The starting design was an 88-residue minibinder that rested two of its helices and their adjoining loops against an outer membrane protein from Granulibacter bethesdensis.

Target sequence: MTTLVSSLRKRAHFYSVAALLPVVLAAQPALADKKPPQVMATGHCTMVMTPDQASTSVTVAASGNDVNAVLGDATKRFNAFLEAVKALNLPDVKLSGSGVSVAPEYDYDHGKRILRDYRAQGALHIVTTNIARLAEVAPLAAKNGIDEVGAIDPGISDTTWQAAIMECLPKAAADAKERAAAMASGVGMTIGAPLMISDHVINAPPHAPVPMMRTMAVAPDATAHVPVTELRRVLAVSASFALVDPHEKSGEGSKEGSKQDDD

Starting binder sequence: GAPDDRVDEALRQFRKDAQGVQFAAPDNIDSVEQIYRAHLEPGPDDTPAERRRLERVRARFDAFFARKAAGEGATVAEMLALIEEELR

A model of the two together, with the target as the first chain:
Amino acid sequence: MTTLVSSLRKRAHFYSVAALLPVVLAAQPALADKKPPQVMATGHCTMVMTPDQASTSVTVAASGNDVNAVLGDATKRFNAFLEAVKALNLPDVKLSGSGVSVAPEYDYDHGKRILRDYRAQGALHIVTTNIARLAEVAPLAAKNGIDEVGAIDPGISDTTWQAAIMECLPKAAADAKERAAAMASGVGMTIGAPLMISDHVINAPPHAPVPMMRTMAVAPDATAHVPVTELRRVLAVSASFALVDPHEKSGEGSKEGSKQDDD
Amino acid sequence: GAPDDRVDEALRQFRKDAQGVQFAAPDNIDSVEQIYRAHLEPGPDDTPAERRRLERVRARFDAFFARKAAGEGATVAEMLALIEEELR
């Protein structure tokens, strides 16, 4: 009769010891440094792209004491311009805006609100993939009595940005790892497993050296003779890695746990 | 028939402006709301009777514009009808 098996399970020596012990937990604390040694680094990947779209905004406004007159005037000019823009048939065009609205304008006199007049205004935001043809908007706006035309703002479509981000993610992560390893080396250590990885996009200036870069919005054939320039964003990956003393057992084995070579 | 008071004057000005919105841009209820708040604001020189009437009118018009915020189809024409009721 071998009570051994039952007795061993029941009297598992570890259980008896564990049941009695804060000490057993102390015996585990090679990991019980609640903050394992780690190195943190941030890696980067620069996304550099030629603009694949451009946008501009236009604003109509009218002021006066007669709501019908100011709203009617602004609405008429806005709608005529909107129809003229649609007639351009810009490729992949996106038009957005709030339409025309009217609001009172006030002054204050001794704490009393005094109605000064009414202001009607509307804005249209225009995006197209044909950057050169967006320059046609400015003369069309002038012809239709539009009060303000924004600068041509070169940009990158959301689809193109997302593709660039996905390409950059592994590169920025690899850069973070490389930086972490270099820092560990500077104190005689190596890196182990990653403990945390996160990413974010840094809104870099759209251009490198400022004086020349901002000027790329305008198509050469419009009214400005400025070259196309690149747009930049930076993807950052922050990561932390276990900080490993190479004089300990190396089977810390981020790569492989079975190989125990001493290098 | 009561004599015209400050609230009647404000309501007539609001009606004129709301009619202007209806003529020029009949879907522009948001502008009508801003104009309402401009014209029917309580004033320091309001008599007690004017203040009480203005409170009732504002409670009614605020409830109307709460329907707009809830997406319940408050129109400029409906606001004009309410203004006419208050001017009777």

All structures and binding changes described here were computed from predicted interfaces, and none was measured.

On the binder's first helix, Asp17 lay against the target's Val67 and Tyr118 and hydrogen-bonded to the tyrosine. Binder residues Val21, Ala24 and Ala25 gathered around Leu71 of a target helix, while Phe23 leaned on Asn68 of the same helix. The binder's Asn28 and Ser31 hydrogen-bonded to the target backbone at Val100 and Val102. Along the binder's second helix, Ile35 met target Val67, Ala38 met Pro104 and Tyr106, and His39 bonded to Tyr118. In the following loop, Glu41 and Asp45 formed salt bridges with the target's Arg113 and Lys112. This design was the first parent sequence, the best so far against which each trial was judged.

Trial 1 changed aspartate 17 to isoleucine, and predicted affinity was much lower. The variant could not be placed reliably on the target. Isoleucine might have suited the target's Val67, but it cannot hydrogen-bond to Tyr118, which suggested that the polar end of the aspartate mattered.

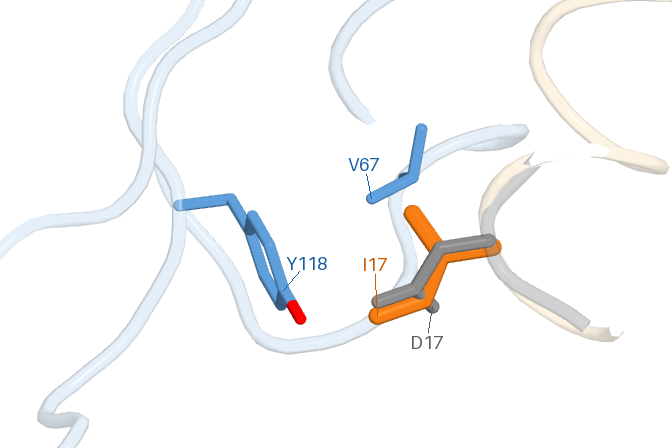
Aspartate 17 to isoleucine, laid onto the parent's pose near target Val67 and Tyr118, with the old side chain gray, the new one orange and target residues blue. Each close-up shows one of several predicted models, with close polar atoms joined by dashes; only those that persist from model to model count as bonds in the text.

Trial 2 changed glycine 20 to aspartate, and the modelled interaction got stronger. Glycine had only grazed the target's Val67 and Asn68, whereas aspartate settled against both, despite the nearby negative charge of target Asp66. Elsewhere, binder Gln34 gained a hydrogen bond to Ser101 and contact with Ala103, while Ala24 lost touch with Leu71. The benefit may have come from this wider adjustment as much as from the new side chain. The variant became the parent sequence.

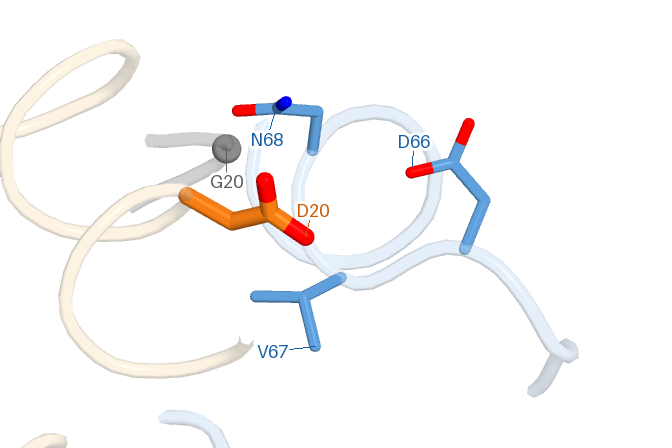
Glycine 20 to aspartate, beside target Asp66, Val67 and Asn68.

Trial 3 combined serine 31 to aspartate with alanine 38 to valine, a pair predicted to be severely damaging. No dependable binding pose emerged. In the parent, Ser31 had touched target Val102 and bonded to its backbone, while Ala38 sat against Pro104 and used its own backbone to bond to Arg113. A new charge or a bulkier, branched side chain could have upset these close approaches, but the trial could not separate the two.

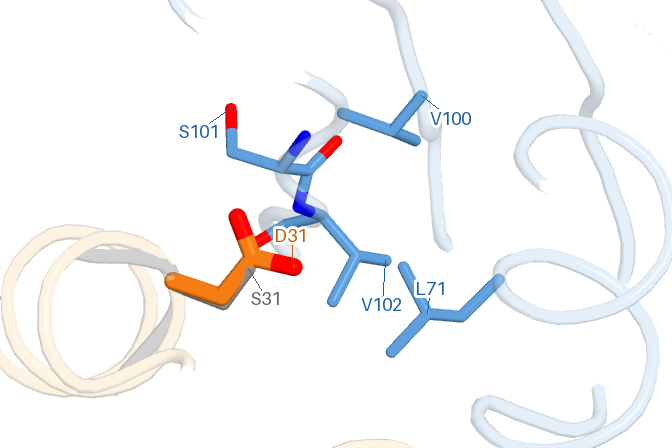
Serine 31 to aspartate, laid onto the parent's pose among target Leu71, Val100, Ser101 and Val102.

Trial 4 paired phenylalanine 23 to glutamate with glycine 43 to glutamate, and predicted affinity was higher. Where phenylalanine had simply rested on the target's Asn68, glutamate hydrogen-bonded to it. Glycine 43 had made no lasting contact, but its replacement lay along target Arg113 and formed a salt bridge. Both edits offered a complementary partner to a polar target residue, though their separate shares were unknown. Both entered the parent sequence.

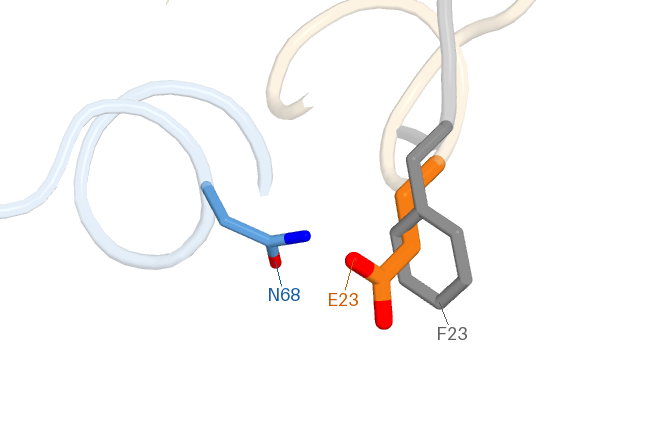
Phenylalanine 23 to glutamate, next to target Asn68.

In trial 5, asparagine 28 to tyrosine made the modelled interaction far weaker. The binder's Asn28 had hydrogen-bonded to the backbone of target Val100, and without it the pose became uncertain. A long aromatic side chain probably could not reproduce a bond made by a compact amide.

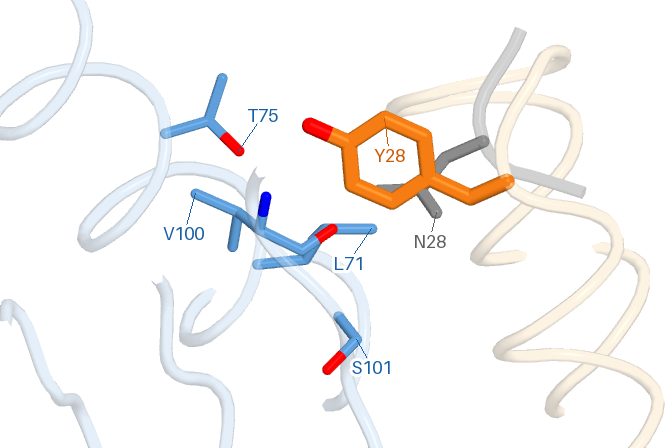
Asparagine 28 to tyrosine, with target Leu71, Thr75, Val100 and Ser101.

Trial 6 joined serine 31 to aspartate with histidine 39 to lysine, and predicted affinity was far lower. By this stage, the parent's His39 nestled among target Pro104, Tyr106 and Leu115 and hydrogen-bonded to Tyr106. A flexible, charged lysine would be a poor imitation of that ring. However, the serine that bonded to Val102 was also gone, and with no trustworthy pose neither edit could be singled out.

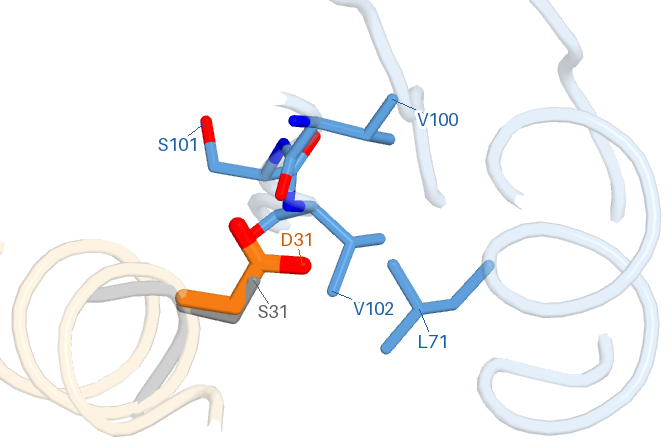
Serine 31 to aspartate, superimposed on the parent's pose near target Leu71, Val100, Ser101 and Val102.

Trial 7, aspartate 20 to tryptophan, was predicted to be highly damaging. Tryptophan removed the like-charge pairing with target Asp66 and spread over Asp66, Val67 and Asn68, while binder Ala24 lost its contact with Asn68. The contacts did not readily explain so large a drop, although the bulky ring may have disturbed how the helix sat. Touching more of the target was no guarantee of a better prediction.

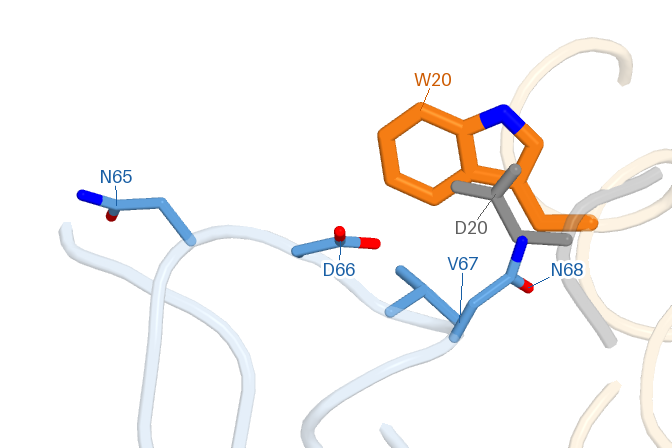
Aspartate 20 to tryptophan, beside target Asn65, Asp66, Val67 and Asn68.

Trial 8 made two edits, aspartate 17 to isoleucine and glutamine 34 to arginine, and the modelled interaction got much weaker. The pose was unresolved. The parent's Asp17 had bonded to target Tyr118, and its Gln34 had bonded to Ser101 and touched Ala103. Since the isoleucine edit alone had already failed in trial 1, little could be learned about arginine.

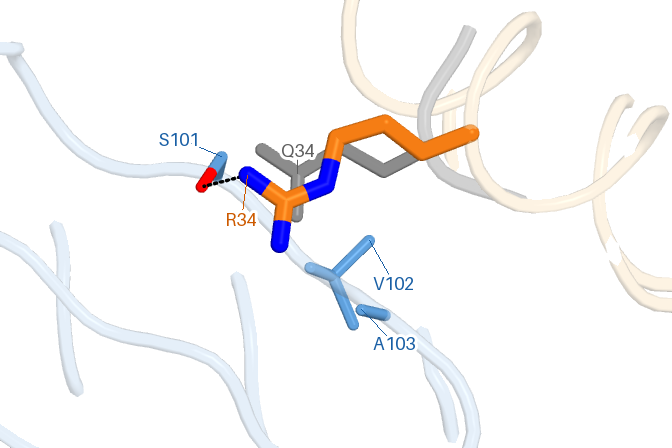
Glutamine 34 to arginine, near target Ser101, Val102 and Ala103.

Trial 9 tested serine 31 to aspartate alone, and predicted affinity was much lower. Again the binder found no reliable placement. Serine's small hydroxyl can donate a hydrogen bond, whereas aspartate is larger, charged and normally only an acceptor, so it probably fitted badly against the backbone of target Val102. This edit could have sufficed to spoil trials 3 and 6, leaving their other edits unjudged.

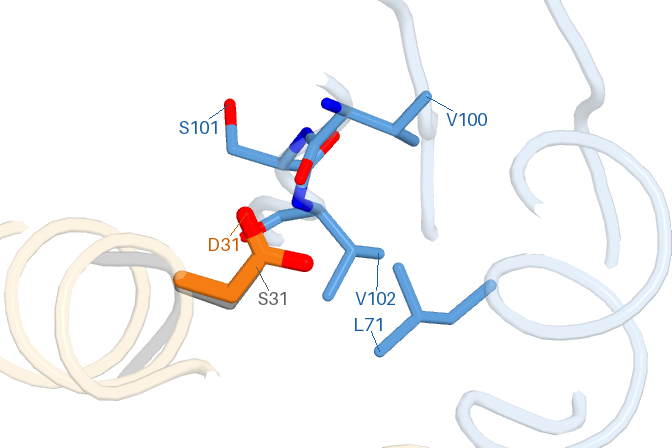
Serine 31 to aspartate, overlaid on the parent's pose with target Leu71, Val100, Ser101 and Val102.

Trial 10 combined aspartate 20 to glycine with glutamine 34 to asparagine, which was predicted to be advantageous. The restored glycine only brushed target Val67 and Asn68 and placed no charge beside Asp66. The shorter amide at position 34 kept its contact with Ala103 but exchanged the hydrogen bond to Ser101 for one to the Val102 backbone. Binder Ala24 regained Leu71, while Glu43 stopped lying along Arg113 but retained its salt bridge.

Aspartate had beaten glycine in trial 2, so either the new asparagine outweighed the reversal or the preference at position 20 depended on the surrounding sequence. Both edits were carried into the parent sequence.

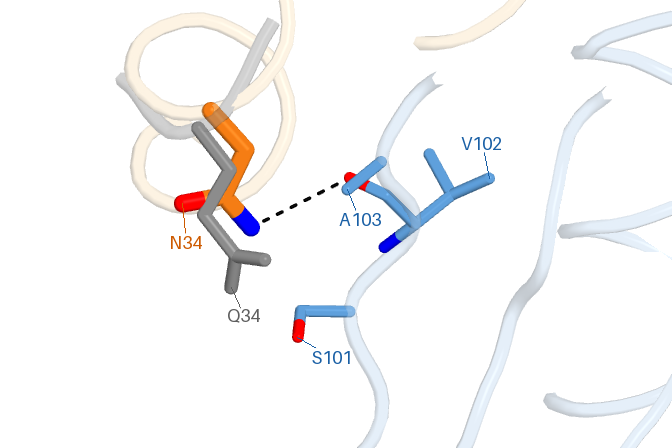
Glutamine 34 to asparagine, alongside target Ser101, Val102 and Ala103.

Trial 11, glutamate 43 to aspartate, was predicted to be tolerated, with essentially no change. The shorter acid lost the salt bridge to target Arg113 and made no consistent contact. That bridge therefore seemed dispensable, perhaps because the binder's Glu41 also paired with the arginine. The parent sequence kept glutamate.

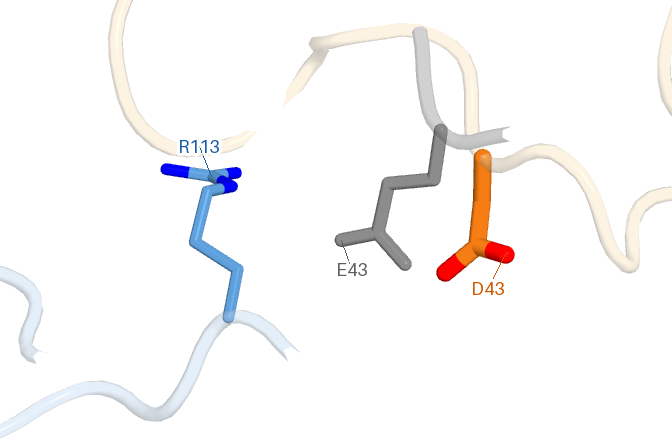
Glutamate 43 to aspartate, near target Arg113.

Trial 12 changed both histidine 39 and glutamate 43 to tyrosine, and the modelled interaction got weaker. His39 had fitted among target Pro104, Tyr106, Leu115 and Tyr118 and bonded to Tyr106, whereas Tyr39 made only a hydrogen bond to Tyr118. Tyr43 gave up the Arg113 salt bridge and found no stable partner. Binder Ala38 gained contact and a backbone bond with Tyr106, but Gln13 lost a bond to Tyr118. Given trial 11, the loss of histidine's snug fit was a plausible cause, though neither edit was tested alone.

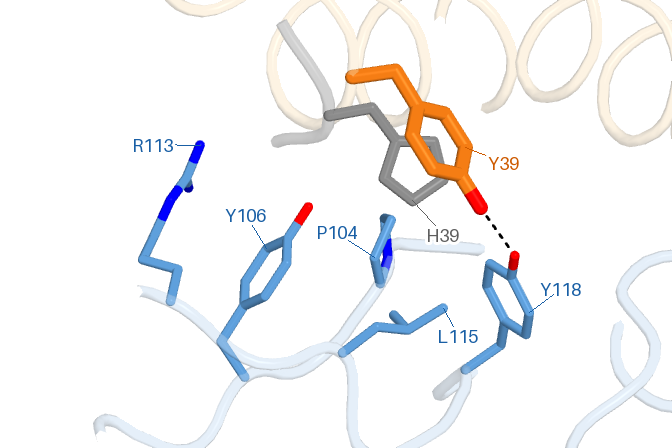
Histidine 39 to tyrosine, among target Pro104, Tyr106, Arg113, Leu115 and Tyr118.

With serine 31 to lysine in trial 13, predicted affinity was far lower. Serine's bond to the backbone of target Val102 gave way to an undefined pose. Since a positive side chain failed as a negative one had, the trouble was probably size or burial of a charge, whatever its sign.

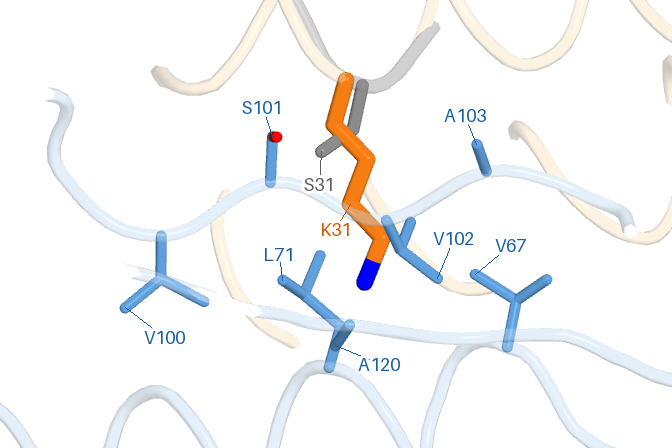
Serine 31 to lysine, laid onto the parent's pose among target Val67, Leu71, Val100, Ser101, Val102, Ala103 and Ala120.

Trial 14 changed glutamate 23 to tyrosine and left the modelled interaction about the same. The hydrogen bond to target Asn68 was replaced by a ring resting on that residue, much as the original phenylalanine had done. Either kind of contact apparently served here, and the parent sequence stayed as it was.

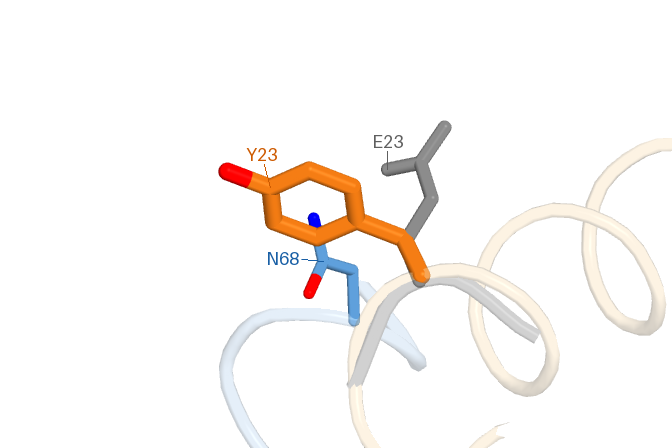
Glutamate 23 to tyrosine, next to target Asn68.

Trial 15 paired valine 21 to lysine with serine 31 to isoleucine, and this was predicted to be severely damaging. No convincing pose remained. Lysine put a charge where valine had met the hydrophobic target Leu71, and isoleucine removed the hydroxyl that had bonded to the Val102 backbone. Either could have been responsible.

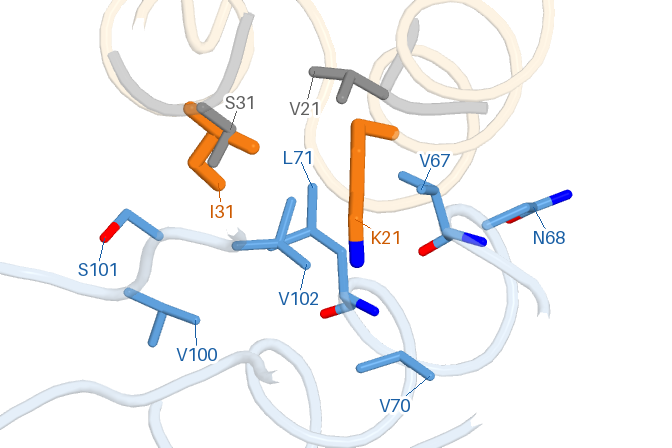
Serine 31 to isoleucine and valine 21 to lysine, laid onto the parent's pose with target Val67, Asn68, Val70, Leu71, Val100, Ser101 and Val102.

The best design overall was the parent sequence established in trial 10. It differed from the start by phenylalanine 23 to glutamate, glutamine 34 to asparagine and glycine 43 to glutamate. Its predicted affinity was much higher than the starting design's, and its interface was modelled with confidence.

Final binder sequence: GAPDDRVDEALRQFRKDAQGVQEAAPDNIDSVENIYRAHLEPEPDDTPAERRRLERVRARFDAFFARKAAGEGATVAEMLALIEEELR

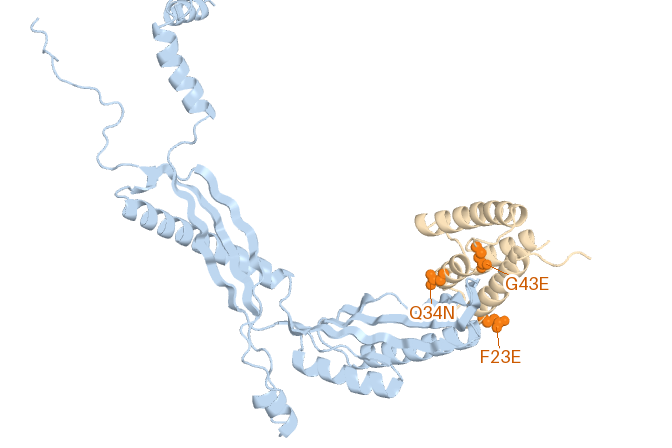
The whole final complex, with the target pale blue, the binder pale orange and the side chains that differ from the start as orange spheres.

Taken together, the predictions favored a binder with compact, uncharged hydrogen-bonding side chains facing the target backbone at Val100 and Val102. Asn28 and Ser31 had the clearest support, and Asn34 joined them in the best design. The predictions also favored Asp17 as a polar partner for target Tyr118, and probably His39 in the cluster of Pro104, Tyr106, Leu115 and Tyr118. Nonpolar binder residues Val21, Ala24, Ala25, Ile35 and Ala38 covered target Leu71, Val67 and Pro104, although none was tested alone.

There was more freedom at binder position 23, where glutamate or tyrosine served against target Asn68, and at position 43, where the salt bridge to Arg113 appeared optional with Glu41 present. Position 20 accepted glycine or aspartate. The changes to avoid, according to the predictions, were a bulky ring at position 20 or 28, a charged or larger side chain at 31, and a hydrophobic replacement for the aspartate at 17.